# Mutating a minibinder against a bacterial CoA-binding domain-containing protein

The target, a bacterial CoA-binding domain-containing protein: MDLKEIMQYDNFVVAGDTLNEEKYAYKIKHELIDNGYKVYSVGKELKSLNDIEEEVDILDLCINPPAGLKLLKENKKKFKGVIIQPGAGSEEITKFLDENNYNYMDGCLLVGIRLYPKNVTKMYKK

The starting minibinder, 92 residues long: QRRSENELYERVAAQSKRGGGTHYGLDGQPLTDYEVHYIVDIKMLKDVLRELDQEEDKSTPEWQELRRNARRDLAEFQRLLREAERERLARQ

Folding the sequences together gives this model.
Amino acid sequence: MDLKEIMQYDNFVVAGDTLNEEKYAYKIKHELIDNGYKVYSVGKELKSLNDIEEEVDILDLCINPPAGLKLLKENKKKFKGVIIQPGAGSEEITKFLDENNYNYMDGCLLVGIRLYPKNVTKMYKK
Amino acid sequence: QRRSENELYERVAAQSKRGGGTHYGLDGQPLTDYEVHYIVDIKMLKDVLRELDQEEDKSTPEWQELRRNARRDLAEFQRLLREAERERLARQ
């Protein structure tokens, strides 16, 4: 799974501190919104991935690894992929994702948002 | 000096894949969350550009647009990193 594939989806979940302007999760949330993606925020806003009633596509882990692992272990939502932001990953997380057959990558969603703009992605899809 | 920055970027990128911990800049000060992420963004974009420059066919609209976006984004993330550094230093 890579950023080009991830940016084909519309429904994103950002796990992190999306209310604090000094946190990168805040920037990711607002960049997603500004670029026409639907965004749900978990951590400081919603408390659990399971609080999302709507369908979801991509989980962006932008939270400390113990907190991220806890969210994953209690999760009942079906994600098409997980992107692990810098500093959000651990061996325990990747082991969990592997054992539970998640598609995932290490990366930065902001690079994907800007490198594969929604209109350009649509135009050059194959 | 540019060599030192590249070494910092590689160190931060490698450390952040293993999770956790405080990252320190060349000045010995803790980096902010934005600084760490922008450093990794810059490294990712440099890797994208390197791969694009190695491709045999550089005439397709997709290649040309992606390269243009990556160069623009690299410059923008470098600007954002300098801004984040200035903001950190202004609080000291």
């Amino acid at each position: 799974m890579d950023l080009k594939e991830i940016m084909q989806y519309d429904n994103f979940v950002v796990a992190g501190d999306t209310l604090n302007e000094e946190k990168y999760a805040y920037k990711i949330k607002h960049e997603l919104i500004d670029n026409g993606y639907k965004v749900y925020s978990v951590g400081k806003e919603l408390k659990s991935l399971n609080d999302i009633e709507e369908e979801v596509d991509i989980l962006d882990l932008c939270i400390n690894p113990p907190a991220g692992l806890k969210l994953l272990k209690e999760n009942k939502k079906k994600f098409k992929g997980v992107i692990i932001q810098p500093g959000a990953g651990s061996e325990e997380i990747t082991k969990f994702l592997d054992e539970n057959n998640y598609n995932y990558m290490d990366g930065c969603l902001l690079v994907g948002i800007r490198l594969y703009p929604k209109n350009v992605t649509k135009m050059y899809k194959k | 000096q540019r060599r030192s920055e590249n070494e910092l970027y590689e160190r931060v990128a490698a450390q952040s894949k293993r999770g956790g911990g405080t990252h320190y800049g060349l000045d010995g000060q803790p980096l902010t969350d934005y600084e760490v992420h922008y450093i990794v963004d810059i490294k990712m974009l440099k890797d994208v550009l390197r791969e694009l420059d190695q491709e045999e066919d550089k005439s397709t609209p997709e290649w040309q647009e992606l390269r243009r976006n990556a160069r623009r984004d690299l410059a923008e993330f470098q600007r954002l990193l300098r801004e984040a550094e200035r903001e950190r230093l202004a609080r000291q």

The target's site includes a largely charged stretch from E21 to K27 that contains Y24, a loop bearing P86 and G87, and a mostly nonpolar patch of C108, L110, V111 and L115 beside R114. The binder meets it mainly with helices 2 and 3. All structures and effects on binding here are computed estimates, untested by experiment.

Each mutant is made from, and compared with, the reference, meaning the best design so far. Residues belong to the binder unless identified as the target's.

## Helices 2 and 3 against target Y24 and R114

Q: D41, in helix 2, hydrogen-bonds to target Y24 and rests against target C108 and V111. Is binding lost with D41F?

A: Yes, predicted binding declines sharply. The phenylalanine touches target Y24, C108, L110 and V111 but cannot form the hydrogen bond, and Y38 loses contact with target Y24. The position probably needs a compact polar group despite its nonpolar surroundings.

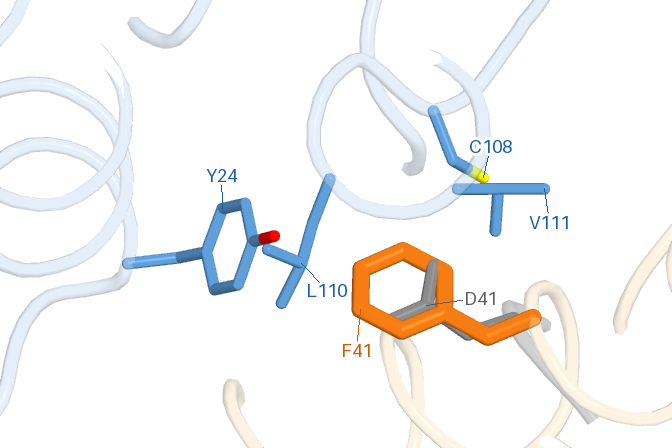
D41F is shown with the old side chain in gray, the new one in orange, and target Y24, C108, L110 and V111 in blue. In every panel, a dashed line is a polar contact in that particular model; the description keeps to bonds found in a majority of the models.

Q: F77, in helix 3, lies against target L110 and R114. Does F77Y leave affinity intact?

A: No, predicted affinity drops. The tyrosine hydrogen-bonds to the backbone of target L110 but leaves target R114, while D33 and Y34 lose some contacts. The added hydroxyl apparently does not repay the packing it disturbs.

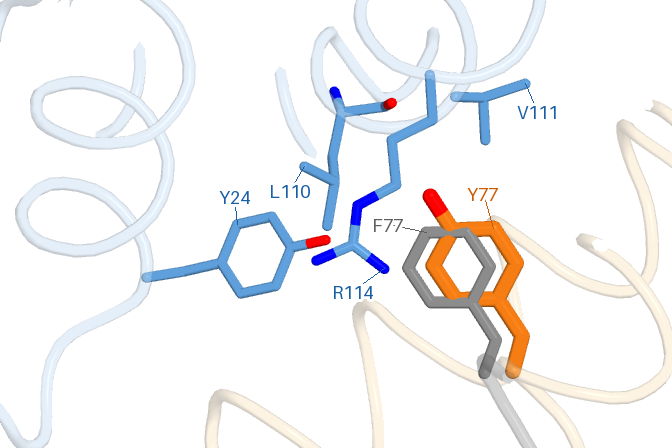
F77Y is shown with target Y24, L110, V111 and R114.

Q: D33, in helix 2, touches target K23 and hydrogen-bonds to the backbone of target Y24. In what direction, if any, would D33G move binding?

A: In neither; predicted binding stays about level. Glycine makes no lasting contact and S16 releases target P86 and G87, while H37 picks up target Q85. The aspartate seems dispensable, though the reference keeps it.

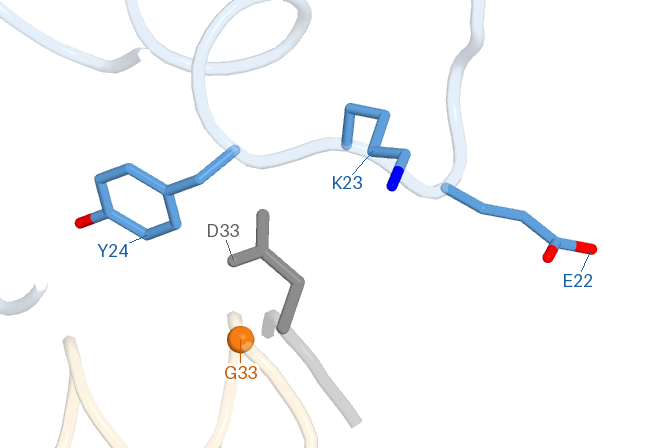
D33G is shown with target E22, K23 and Y24.

Q: E76, in helix 3, only grazes target R114. Does E76R compromise recognition of the target?

A: Yes, modelled recognition is badly compromised. The new arginine places a positive charge near target R114, so repulsion is the likely cause. Charge can matter even where there is little direct contact.

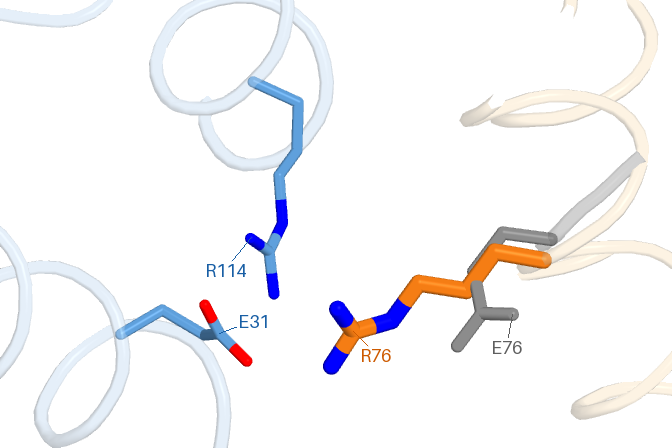
E76R is shown with target E31 and R114.

Q: Y34, in helix 2, lies across target E21, E22, K23, Y24 and K27, hydrogen-bonding to the target backbone at E21 and K23. In helix 3, E62 brushes target Y124, and L66 sits against target L115 and Y116. Can a mutant with Y34D, E62K and L66Y out-bind the reference?

A: No, it is predicted to fall far short. Its placement on the target is too uncertain to assign contacts. Removing the well-connected ring at 34 or crowding position 66 could be responsible, but the mutations cannot be separated.

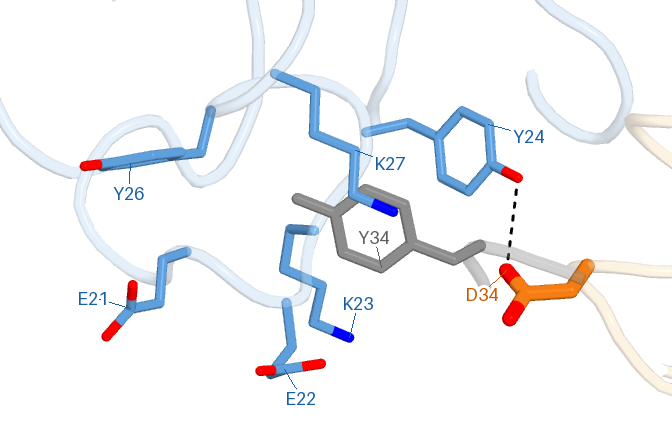
Y34D is shown with target E21, E22, K23, Y24, Y26 and K27.

Q: Along helix 2, H37 touches target Y24 and P86 and hydrogen-bonds to that proline's backbone, V40 touches target P86, and V48 touches target L115. Do H37M, V40S and V48F together improve binding?

A: No, the prediction is a large regression. Each new side chain keeps the same packing partners, but the hydrogen bonds from positions 37 and 16 disappear, as does the contact of D73 with target R114. Touching the same residues may conceal a poorer fit, though no single mutation can be blamed.

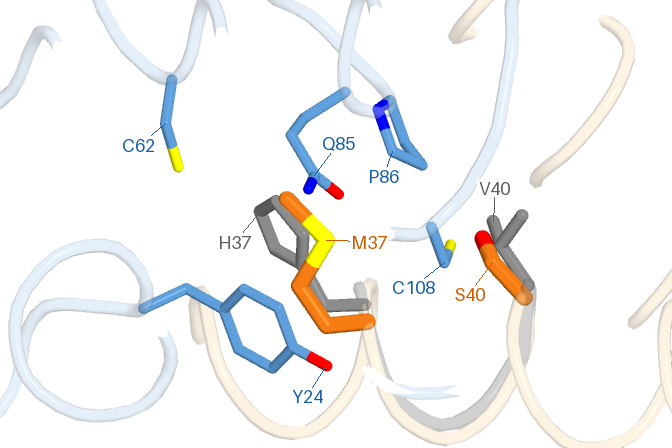
H37M and V40S are shown with target Y24, C62, Q85, P86 and C108.

Q: L45, in helix 2, nestles against target V111 and L115. Is binding lost with L45P?

A: Yes, computed binding declines steeply, and no reliable bound arrangement emerges. Proline lacks the backbone NH that a helix uses for hydrogen bonding, so it probably distorts helix 2 as well as removing leucine's nonpolar contacts.

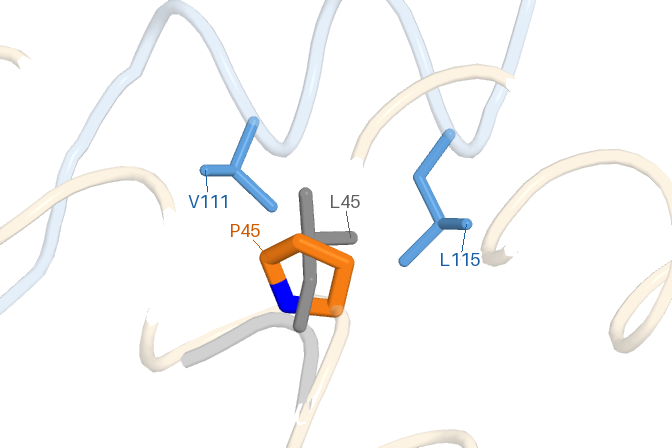
L45P, laid onto the reference's pose, is shown with target V111 and L115.

Q: Y34 spans target E21 through Y24 and reaches target K27. Does Y34K alone leave affinity intact?

A: No, expected affinity drops. Lysine forms a salt bridge with target E22, but the ring's packing and backbone hydrogen bonds are gone, and R91 loses its own bridge to that glutamate. An ion pair seems a poor substitute for broad aromatic contact.

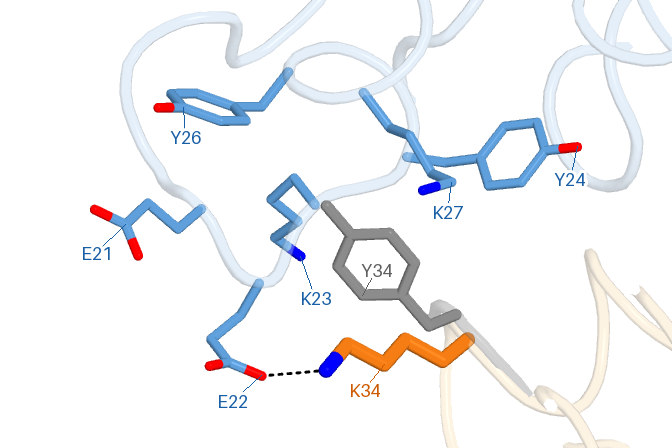
Y34K is shown with target E21, E22, K23, Y24, Y26 and K27.

Q: In helix 3, E65 skims target V120, F77 lies against target L110 and R114, and L80 just reaches target R114. Which way, if any, would E65A, F77H and L80K move binding?

A: Far downward, by prediction. A65 meets target Y124, but H77 only brushes target V111 and R114, and K80 finds no stable partner. Lost packing at 77 or added positive charge near target R114 may contribute; neither is tested alone.

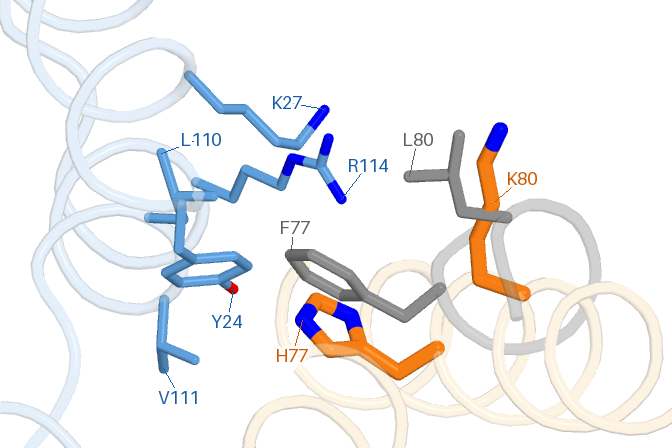
F77H and L80K are shown with target Y24, K27, L110, V111 and R114.

## Around target P86 and G87

Q: G20, in the loop after helix 1, makes glancing contact with target G87. Does G20A compromise recognition?

A: No, predicted recognition is essentially unaffected, and the reference stands. Alanine has no consistent target contact. As with D33G, S16 releases target P86 and G87 while H37 gains target Q85, suggesting that the serine's contacts are not essential.

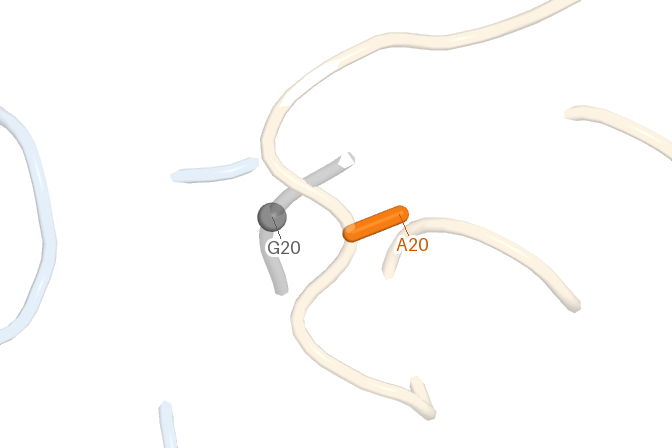
G20A is shown with no target residue near enough to draw.

Q: S16, in helix 1, touches target P86, and its backbone hydrogen-bonds to that of target G87. Can the S16L mutant out-bind the reference?

A: Yes, it is predicted to, and it becomes the reference. Leucine stays against target P86 without the hydrogen bond. A larger nonpolar side chain plausibly suits the proline ring better than serine does.

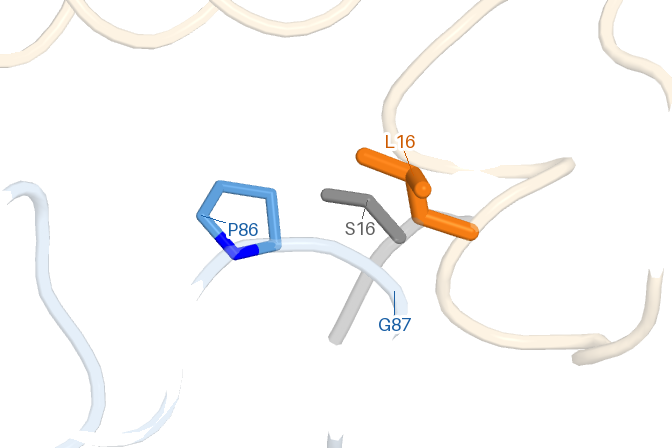
S16L is shown with target P86 and G87.

Q: In this reference, Y34 keeps its packing and hydrogen bonds, H37 touches target Y24 and P86, and E62 forms a salt bridge with target K4. Does adding Y34F, H37M and E62N represent an improvement?

A: No, modelled binding regresses severely. F34 retains most of the packing but has no hydroxyl to bond to the target backbone, M37 keeps the histidine's partners, and N62 loses the bridge. D33 gains a bridge to target K23, but both it and N69 lose hydrogen bonds to the target backbone. Lost polar contacts may explain the result, though each mutation's share is unknown.

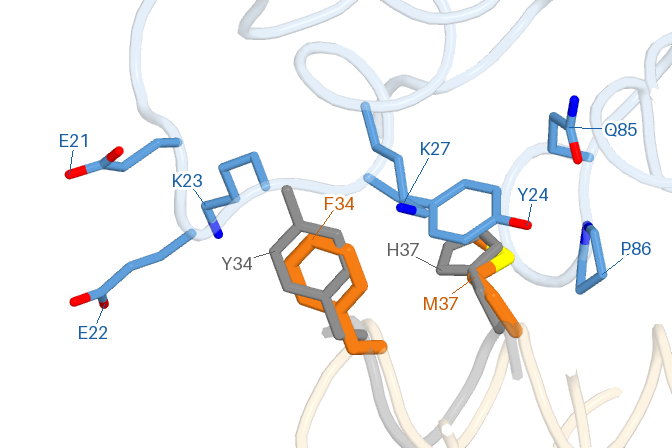
Y34F and H37M are shown with target E21, E22, K23, Y24, K27, Q85 and P86.

## Helix 3 and the interface rim

Q: D73, in helix 3, rests against target R114. Is binding lost with D73G?

A: No, predicted binding is gained, and D73G joins S16L in the reference. Glycine scarcely reaches target R114, and E76 now forms a salt bridge with that arginine, while V40 loses contact with target C108. Removing the aspartate may free the arginine to pair with a better-placed acid, which fits the penalty for E76R.

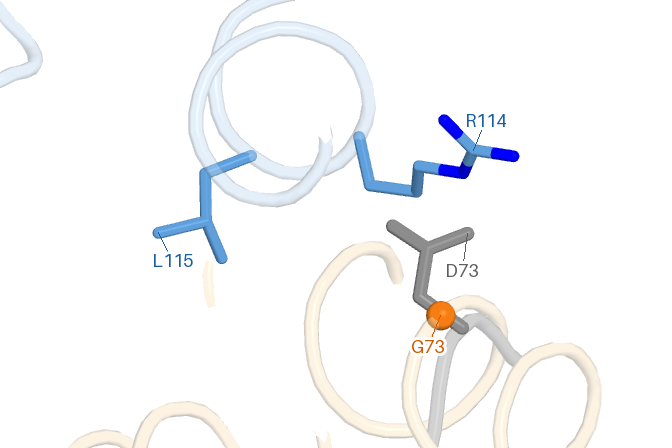
D73G is shown with target R114 and L115.

Q: Loop residue G21 and helix 3 residues E62 and L81 have no persistent target contacts in this reference. Do G21K, E62Q and L81A leave affinity unchanged?

A: No, predicted affinity actually increases, and all three are carried forward. None of the new side chains holds onto the target, L16 eases away from target P86, and R91 loses its bridge to target E22. The contacts do not explain this gain.

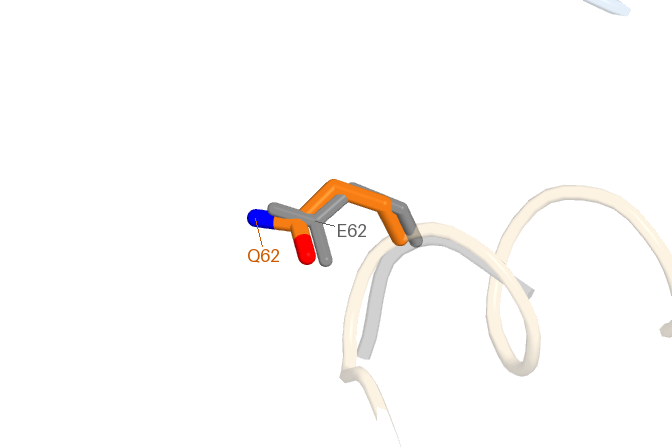
E62Q is shown with no target residue near enough to draw.

Q: A70, in helix 3, lightly touches target L115. In what direction, if any, would A70V move binding?

A: Downward, in the prediction. Valine settles against target L115, L16 returns to target P86, and R91 regains target E22, so the contacts alone do not account for the decline. Valine's branched side chain may crowd the site or suit the helix less well than alanine.

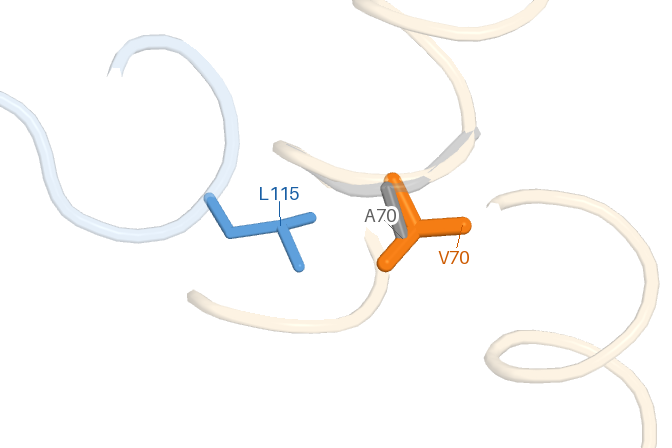
A70V is shown with target L115.

Q: L16 now only skims target P86 and G87. Does L16R compromise recognition?

A: Yes, computed recognition is compromised. Arginine makes fuller contact with both residues, but D41 loses contact with target C108. A charged group may be poorly accommodated against this uncharged part of the loop.

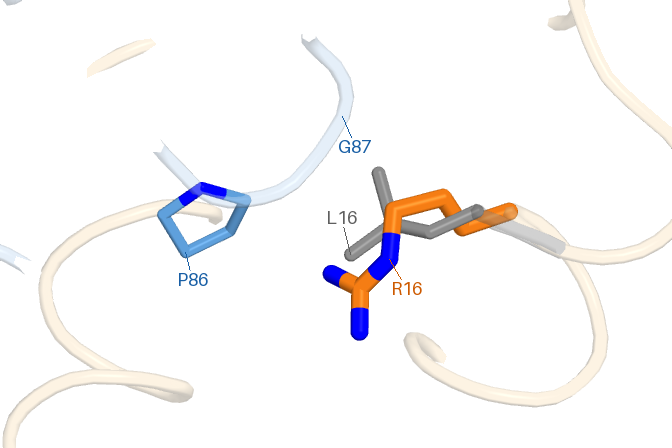
L16R is shown with target P86 and G87.

## The whole interface

The best design carries S16L, G21K, E62Q, D73G and L81A. It is predicted to bind far better than the starting design, and its interface is modelled with confidence.

Its sequence: QRRSENELYERVAAQLKRGGKTHYGLDGQPLTDYEVHYIVDIKMLKDVLRELDQEEDKSTPQWQELRRNARRGLAEFQRLAREAERERLARQ

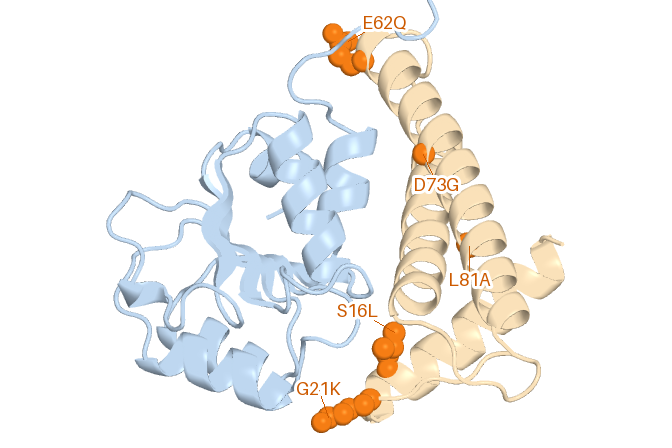
The final complex is shown with the target in pale blue, the binder in pale orange, and side chains that differ from the start as orange spheres.

The predictions favor an unbroken helix 2 as the core of the interface. They prefer tyrosine at 34, spread over the target's E21–K27 stretch and bonded to its backbone, and a compact hydrogen-bonding residue, aspartate, at 41 facing target Y24. H37, Y38 and V40 cover target Y24 and P86, while nonpolar M44, L45 and V48 cover the patch around target V111 and L115. Of these last six positions, only 45 is tested alone.

On helix 3, the predictions favor phenylalanine at 77 against target L110 and R114, an acid at 76 to pair with that arginine, and small residues at 70 and 73. L66 and N69 complete the contact with target L115. At the rim, leucine is preferred to serine or arginine at 16, and the side chain at 33 appears dispensable.

They disfavor positive charge at 76, proline within helix 2, a bulky ring at 41, lysine at 34 and a more polar ring at 77. Added contact does not by itself improve predicted binding: the side chain's size, charge and hydrogen bonding also need to suit its place on the target.